User: The target is an HPF/RaiA family ribosome-associated protein from Fulvivirga sp.: MKTIIEFVETARNEELETRVNEEVAKISERYDWITAAFVYFRKDNAAVGNCLCELEIRLPGNPIFIKESADNFNLAITKTIEAVKRQLEKRKEKLYHH

The starting binder is an antibody Fv: VH: QVQLQESGAELVRPGASVKLSCKASGYTFTDGIMNWVKQRPGQGLEWIGNIDTDDGDINYNQKFKDKATLTVDKSSNTAYIQLSSPTSEDSAVYYCTRQDANIQYWGQGTTLTVSA VL: DIQLTQSPALMSASPGEKVTMTCSASSSRPPTYWYQQKPRSSPKPWIYLVDELASGVPARFSGSGSGTSYSLTISSMEAEDAATYYCQQEYRGLYTFGGGTKLELK

The two are predicted to dock like this:
Amino acid sequence: MKTIIEFVETARNEELETRVNEEVAKISERYDWITAAFVYFRKDNAAVGNCLCELEIRLPGNPIFIKESADNFNLAITKTIEAVKRQLEKRKEKLYHH
Amino acid sequence: QVQLQESGAELVRPGASVKLSCKASGYTFTDGIMNWVKQRPGQGLEWIGNIDTDDGDINYNQKFKDKATLTVDKSSNTAYIQLSSPTSEDSAVYYCTRQDANIQYWGQGTTLTVSA
Amino acid sequence: DIQLTQSPALMSASPGEKVTMTCSASSSRPPTYWYQQKPRSSPKPWIYLVDELASGVPARFSGSGSGTSYSLTISSMEAEDAATYYCQQEYRGLYTFGGGTKLELK
Repeated sequence: MKTIIEFVETARNEELETRVNEEVAKISERYDWITAAFVYFRKDNAAVGNCLCELEIRLPGNPIFIKESADNFNLAITKTIEAVKRQLEKRKEKLYHH
Repeated sequence: QVQLQESGAELVRPGASVKLSCKASGYTFTDGIMNWVKQRPGQGLEWIGNIDTDDGDINYNQKFKDKATLTVDKSSNTAYIQLSSPTSEDSAVYYCTRQDANIQYWGQGTTLTVSA
Repeated sequence: DIQLTQSPALMSASPGEKVTMTCSASSSRPPTYWYQQKPRSSPKPWIYLVDELASGVPARFSGSGSGTSYSLTISSMEAEDAATYYCQQEYRGLYTFGGGTKLELK
């Protein structure tokens, strides 16, 4: 499975890369039909909750797109991973009921 | 095998609304986002928009928001693009295309000619 | 928002020459695809996800890049490689196409 992480107009952070790679690897083990993951870190102009983590997952059928914001990138990752797991469970039911 | 079969060539007068179709087979139609792409003669590719074939959610390229209307008919596994008030600028080949995992599938294209 | 610029717009190469064309974006979008198109034909998927060759694509083709800059390379030009090549990027289901690079046989 290919995983690509981008820091869009914000400083690269190796600790965030390591964490999100670990989280995506765990997801890939549980949902072994995933074929690619794209992670984007960016900031917006909001006074609070301006750290964004976006995740796109490629899998059979339509991609899954998640976007979450928080006061820091680590919390944004947490929220993003929780959201994508819910979407992956729904997709798992659809794939296995076919 | 996945197939996207587009409707035949169309010749219309300016202002006469036209609807082009893309019939899908070889996969579960509601598992696909269908994209539409325009290519004028001798020009590049322009993305028009897409539609989620399950819930009908649509994304348009802003350039085409007032020109194109995307719809689906789940019962016939067919996606449609309707062009309002066609002008000569709308004369082009229109492609439907879908992504499945990392792979993209293209229809053969429909040529639309708008002439007086 | 995202502009996708292909360079050069037109180029020529003799059989056996190395060919490189580029696709530049104003923002990083790693889901980058390449298409080959010959006259009167639909675009054909050529390279997926930056560097993965589509089925049936000759091994002389390769893709590379990261961030805002991506390339398609032909290690040794063949006559059948004359075509127009388009790059395409995707962001949250939204597509952007480059303007194309027309490659002619010299």

How does it sit on the target?

Reply: The light chain lies across the target's strands: light Asp51 and Glu52 form salt bridges with target Lys2, light Pro31 rests on target Phe38, and light Tyr91 hydrogen-bonds to target Glu54. The heavy chain meets target Thr35, Arg58 and the loop that follows.

Numbering runs sequentially along each chain. Every structure here is computed, and every outcome comes from comparing predictions, not from measurement.

User: What does heavy Asp52Asn do in the first trial?

Reply: It is predicted to be beneficial and is carried forward. This CDR-H2 position only grazes target Asn62 before and after, while light Tyr91 gains packing against target Tyr40. Removing a negative charge may suit the spot, but the local contacts do not explain the gain.

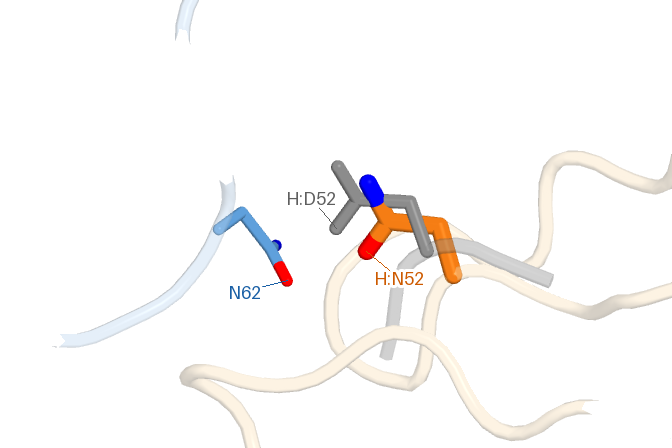
Heavy Asp52Asn beside target Asn62, with the old side chain gray, the new one orange and target residues blue. Only one of the repeated predictions is pictured each time, with dashes for its possible hydrogen bonds; the text goes by what most predictions agree on, which may be fewer bonds.

User: What about heavy Ala101Pro?

Reply: Predicted binding is weaker than for the best design so far, so it is set aside. In CDR-H3, alanine touches target Thr35 and shares a backbone hydrogen bond with target Leu59. Proline, which has no amide hydrogen, packs against both and bonds through its backbone to target Arg58 instead. Light Pro30 also loses contact with target Phe38, which may contribute.

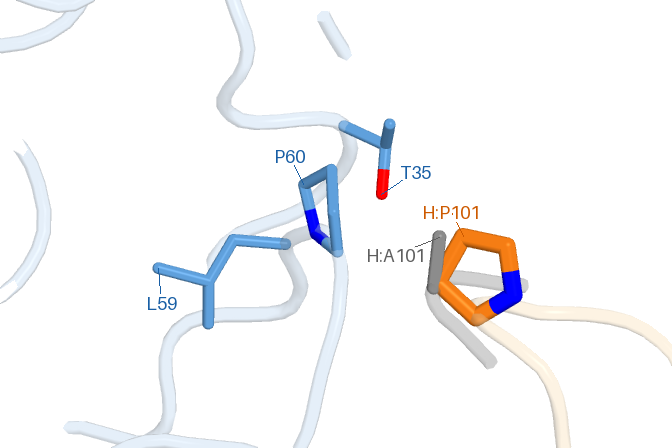
Heavy Ala101Pro with target Thr35, Leu59 and Pro60.

User: And heavy Ala101Pro + light Pro30Ala + light Gly93Ala?

Reply: This combination outperforms the best design so far in silico, and all three mutations are kept. The pose shifts, with heavy Pro101 against target Thr35 and Arg58. In CDR-L1, light Ala30 trades proline's packing on target Ile4, Phe38 and Tyr40 for a backbone hydrogen bond to that tyrosine. Light Ala93 in CDR-L3 makes only a glancing contact, and heavy Asp54 replaces heavy Asp31 in pairing with target Lys94. Since heavy Pro101 was unfavorable alone, its effect may depend on the accompanying changes.

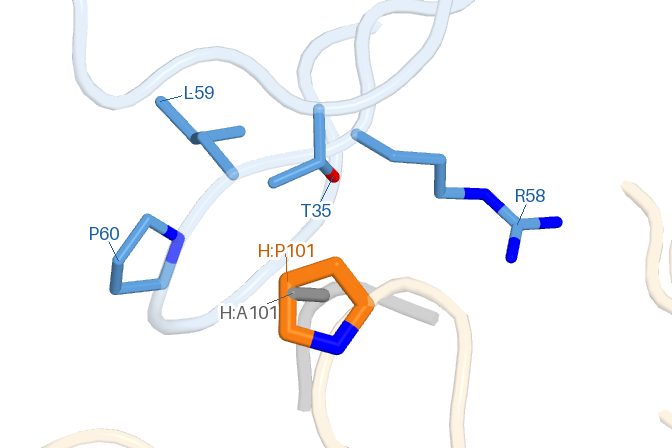
Heavy Ala101Pro with target Thr35, Arg58, Leu59 and Pro60.

User: How does heavy Thr53Leu + light Arg29Val + light Pro31Ala + light Thr32Val fare?

Reply: Predicted binding is stronger, and this becomes the best design so far. Replacing light Arg29 sacrifices a salt bridge to target Glu54 but removes a positive charge beside target Arg42. Light Ala31 keeps proline's contact with target Phe38, though not Ile4. The other two positions have no lasting contact. Heavy Gly32, Gln99 and Asn102 gain hydrogen bonds to target Asn62, Arg58 and Thr35, respectively. Relief of repulsion may help, but no mutation is isolated.

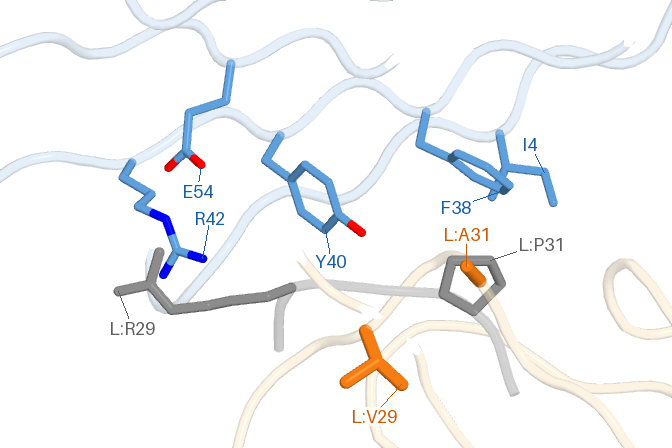
Light Pro31Ala + Arg29Val with target Ile4, Phe38, Tyr40, Arg42 and Glu54.

User: What follows from heavy Asp31Tyr + light Ala30Met + light Asp51Glu?

Reply: The set is predicted to be strongly deleterious and is dropped. Heavy Tyr31 leans on target Gly61, which aspartate only brushed. Light Met30 adds target Glu6 and Val39 to alanine's contacts, and light Glu51 preserves the bridge to target Lys2. Light Ser28 loses target Val8. The larger side chains may fit poorly despite touching more, though no single cause is clear.

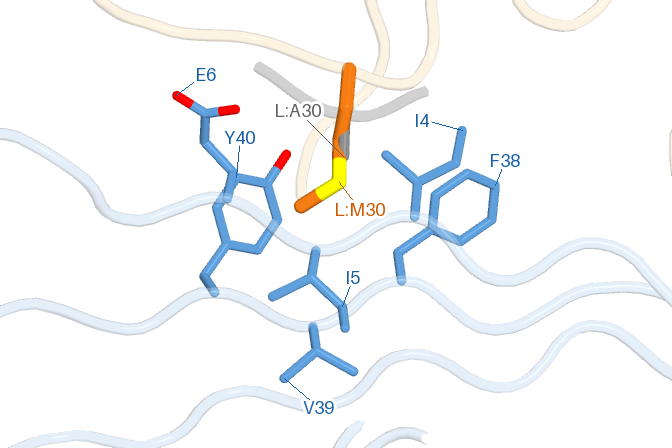
Light Ala30Met with target Ile4, Glu6, Phe38, Val39 and Tyr40.

User: And heavy Ile33Phe + light Tyr33Phe + light Glu52Pro + light Tyr91Ser?

Reply: It underperforms badly in silico and is not kept. No reliable pose emerges, so only the old contacts offer clues. Heavy Ile33 rests on target Pro63, light Tyr33 skims target Phe38, and light Glu52 pairs with target Lys2. Light Tyr91, in CDR-L3, packs against target Tyr40 and Glu54 and hydrogen-bonds to target Arg42 and Glu54. Serine is probably too short for that role, and proline cannot form the salt bridge.

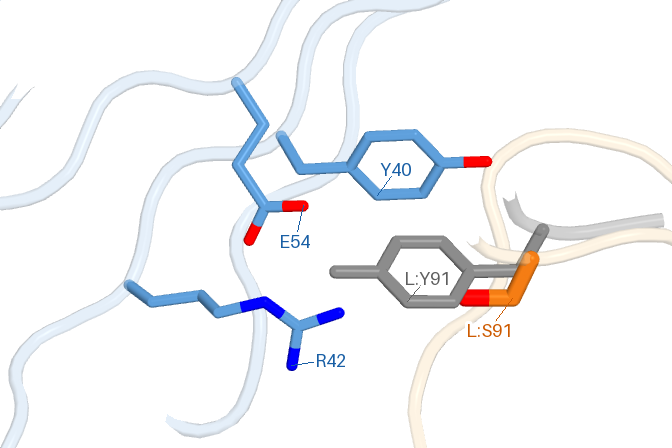
Light Tyr91Ser laid onto the earlier pose, with target Tyr40, Arg42 and Glu54.

User: What does light Arg92Asn do alone?

Reply: It is predicted to be neutral, so arginine stays. Arginine lies against target Phe65, whereas asparagine scarcely reaches target Glu56 and Phe65. Neither that packing nor the positive charge appears essential here.

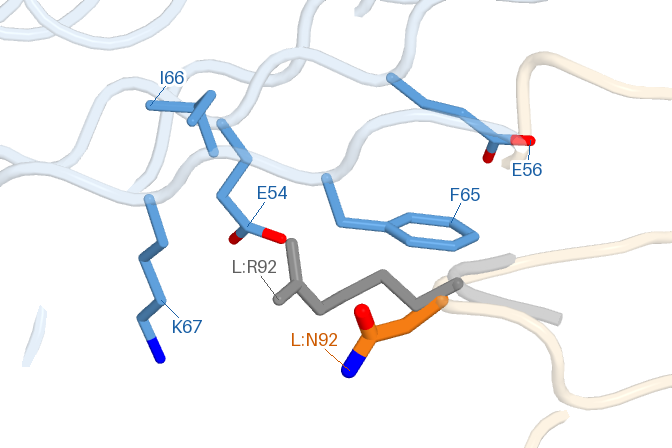
Light Arg92Asn with target Glu54, Glu56, Phe65 and Lys67.

User: And heavy Phe29Ile?

Reply: Predicted binding is about the same, and phenylalanine remains. Neither residue at this CDR-H1 position holds a contact with the target, which may be why one hydrophobic side chain can replace the other.

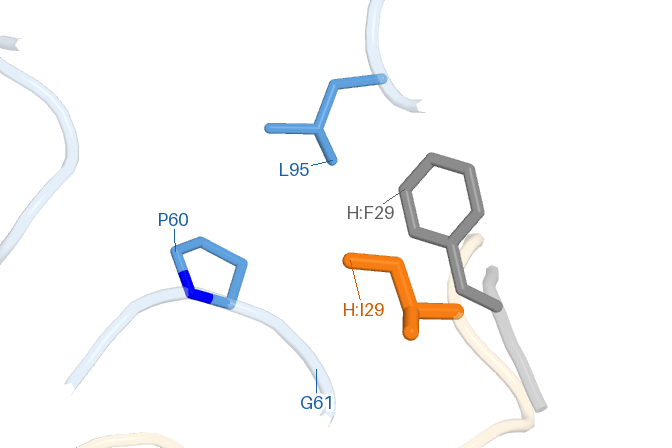
Heavy Phe29Ile with target Pro60, Gly61 and Leu95.

User: What about heavy Ile58Thr + light Val29Phe + light Ala31Pro + light Leu94Arg?

Reply: This trial underperforms in silico, leaving the best design so far unchanged. Heavy position 58 and light position 94 stay off the target. Light Phe29 only grazes target Tyr40, and light Pro31 touches target Phe38 as alanine does. Elsewhere, heavy Gln99 loses its hydrogen bond to target Arg58, and light Ser28 leaves target Val8. Those losses may outweigh gains such as a salt bridge between light Arg92 and target Glu54.

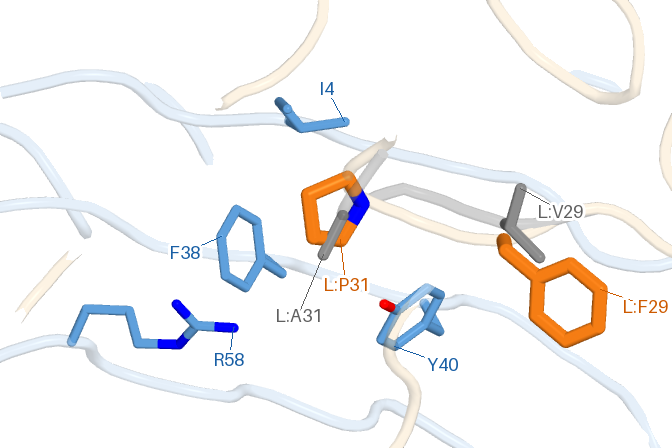
Light Ala31Pro + Val29Phe with target Ile4, Phe38, Tyr40 and Arg58.

User: How about heavy Asn52Asp + heavy Asp54Glu + heavy Pro101Gly + light Val50Thr?

Reply: Predicted binding is much weaker, and none is adopted. Heavy Pro101 fits against target Thr35 and Leu59 with a backbone bond to target Arg58, while glycine hardly touches them. Heavy Asp52 still bonds to target Asn62 but reverses an earlier favorable mutation. The other two positions lose only faint contacts. Glycine may loosen CDR-H3 as well as remove packing, though its share is unknown.

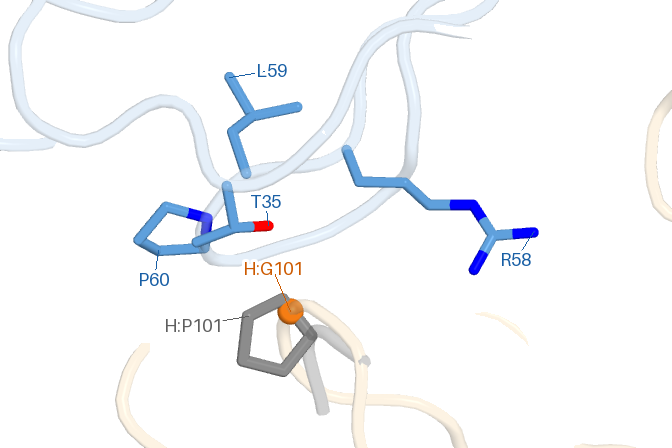
Heavy Pro101Gly with target Thr35, Arg58, Leu59 and Pro60.

User: And light Ser28Tyr + light Tyr91Asp + light Arg92Leu?

Reply: Together they are predicted to be highly deleterious and are discarded. The binder cannot be placed with confidence, so its new contacts are unknown. Beforehand, light Ser28 touches target Val8 and light Arg92 touches target Phe65. Replacing light Tyr91 removes the ring against target Tyr40 and could put a negative charge near target Glu54, a plausible source of repulsion.

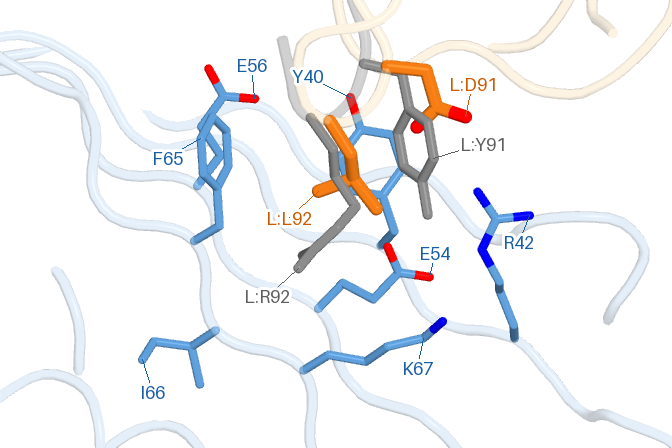
Light Arg92Leu + Tyr91Asp laid onto the earlier pose, with target Tyr40, Arg42, Glu54 and Phe65.

User: What happens with heavy Ile33Thr + heavy Asn102Ser + light Tyr91Met?

Reply: It underperforms by a wide margin in silico and is left behind. Again the pose is uncertain. Methionine cannot reproduce the side-chain hydrogen bonds of light Tyr91, and the smaller heavy residues may weaken contacts with target Pro63 and Thr35. All three trials without a reliable pose replace light Tyr91, which suggests that it matters without isolating it.

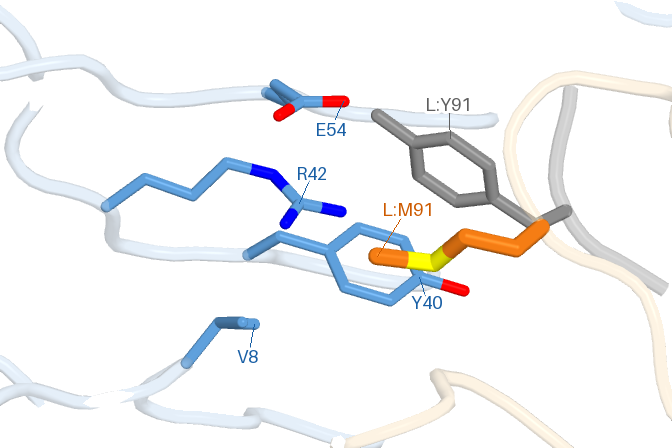
Light Tyr91Met laid onto the earlier pose, with target Val8, Tyr40, Arg42 and Glu54.

User: And heavy Phe29Val + heavy Pro101Gly + light Asp51Leu + light Tyr91Thr?

Reply: Predicted binding is far weaker, so the best design so far stands. Target Lys2 loses its salt bridges to both light positions 51 and 52. Light Thr91 retains only a trace of contact with target Tyr40, and heavy Gly101 again gives up proline's packing. Heavy position 29 remains out of contact. Three separate patches weaken, and any could contribute.

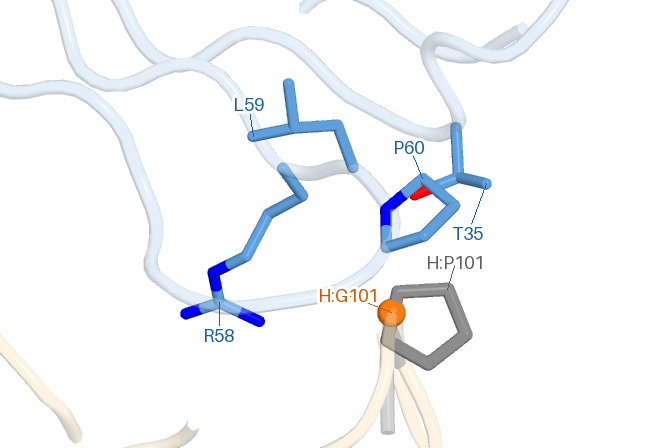
Heavy Pro101Gly beside target Thr35, Arg58, Leu59 and Pro60.

User: What of heavy Gln99Ala + heavy Pro101Thr + light Arg92Met?

Reply: The combination is predicted to be deleterious and is not retained. Heavy Ala99 loses glutamine's hydrogen bond and packing with target Arg58. Heavy Thr101 keeps target Thr35 and Arg58 but loses Leu59. Light Met92 spreads beyond target Phe65 to Tyr40, Glu54 and Leu55, and bonds through its backbone to target Glu56. That broader contact apparently fails to offset the losses, which include the bond from heavy Asn52 to target Asn62.

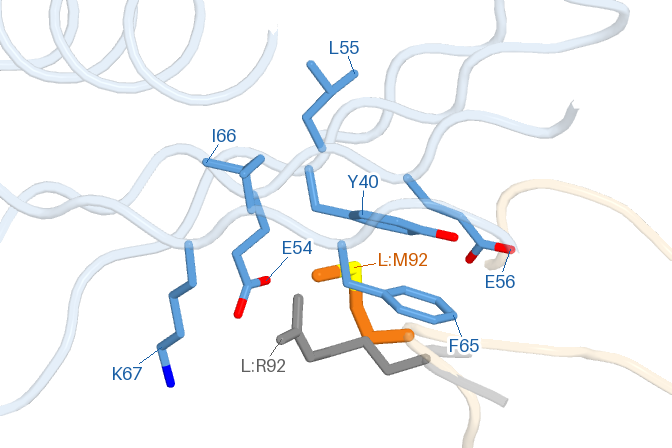
Light Arg92Met with target Tyr40, Glu54, Leu55, Glu56 and Phe65.

User: What does heavy Asn102Lys do?

Reply: This single mutation makes predicted binding much weaker, so asparagine stays. Its hydrogen bond to target Thr35 disappears, as does the one from heavy Gln99 to target Arg58. A long, positive side chain probably suits this small polar site poorly, especially with that arginine nearby.

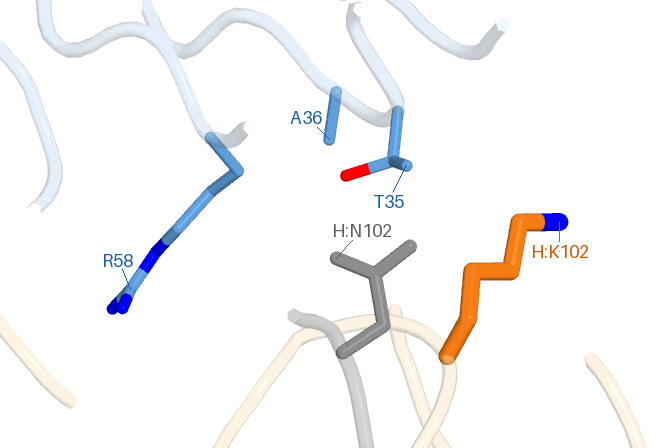
Heavy Asn102Lys with target Thr35, Ala36 and Arg58.

User: And heavy Asn52Asp + light Ala30Pro + light Ala31Pro?

Reply: Restoring these starting residues is predicted to be strongly deleterious, and they are not kept. Heavy Asp52 maintains the bond to target Asn62, but heavy Gly32 loses its own. Light Pro30 exchanges target Phe38 for Glu6, while light Pro31 stays on target Phe38. Light Leu49 and Tyr91 lose packing on target Ala36 and Glu54, respectively. Adjacent prolines may constrain CDR-L1 unfavorably, and the restored charge may also cost.

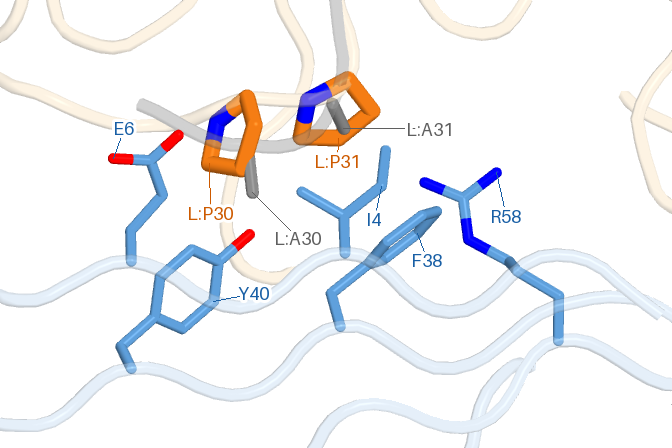
Light Ala30Pro + Ala31Pro with target Ile4, Glu6, Phe38 and Tyr40.

User: Which design is best overall?

Reply: The one from the fourth trial, which far outperforms the start in silico. It carries heavy Asp52Asn + Thr53Leu + Ala101Pro and light Arg29Val + Pro30Ala + Pro31Ala + Thr32Val + Gly93Ala.

Its sequence is: VH: QVQLQESGAELVRPGASVKLSCKASGYTFTDGIMNWVKQRPGQGLEWIGNINLDDGDINYNQKFKDKATLTVDKSSNTAYIQLSSPTSEDSAVYYCTRQDPNIQYWGQGTTLTVSA VL: DIQLTQSPALMSASPGEKVTMTCSASSSVAAVYWYQQKPRSSPKPWIYLVDELASGVPARFSGSGSGTSYSLTISSMEAEDAATYYCQQEYRALYTFGGGTKLELK

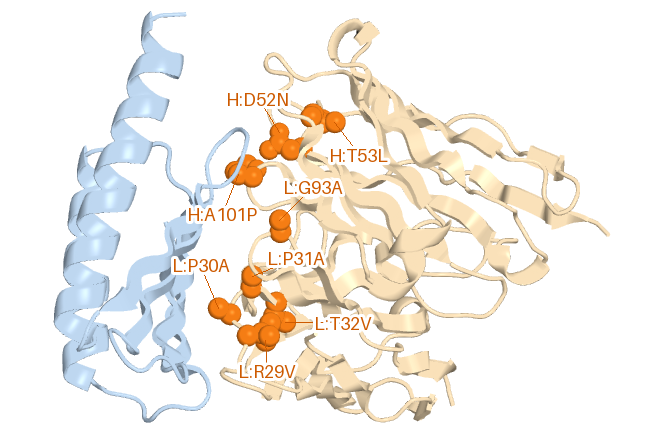
The final complex, with the target pale blue, the binder pale orange and side chains that differ from the start as orange spheres.

User: What does this target want from a binder?

Reply: On the light chain, the predictions favor small residues at 30 and 31 over the patch of target Ile4, Phe38 and Tyr40, with leucine at 49 alongside. They also favor acidic residues at light 51 and 52 for target Lys2, and tyrosine at light 91 to span target Tyr40, Arg42 and Glu54. These preferences rest on contacts and combined mutations.

On the heavy chain, they favor neutral amides: Asn52 for target Asn62, Gln99 for target Arg58 and Asn102 for target Thr35, with single mutations supporting the first and last. Heavy Pro101 suits target Thr35 and Leu59 when accompanied by the light-chain changes. Heavy 29 and light 92 each tolerate the substitution tried alone.

The predictions argue against lysine at heavy 102 and aspartate at heavy 52 and, less directly, against glycine at heavy 101, paired prolines at light 30 and 31, and replacing light Tyr91.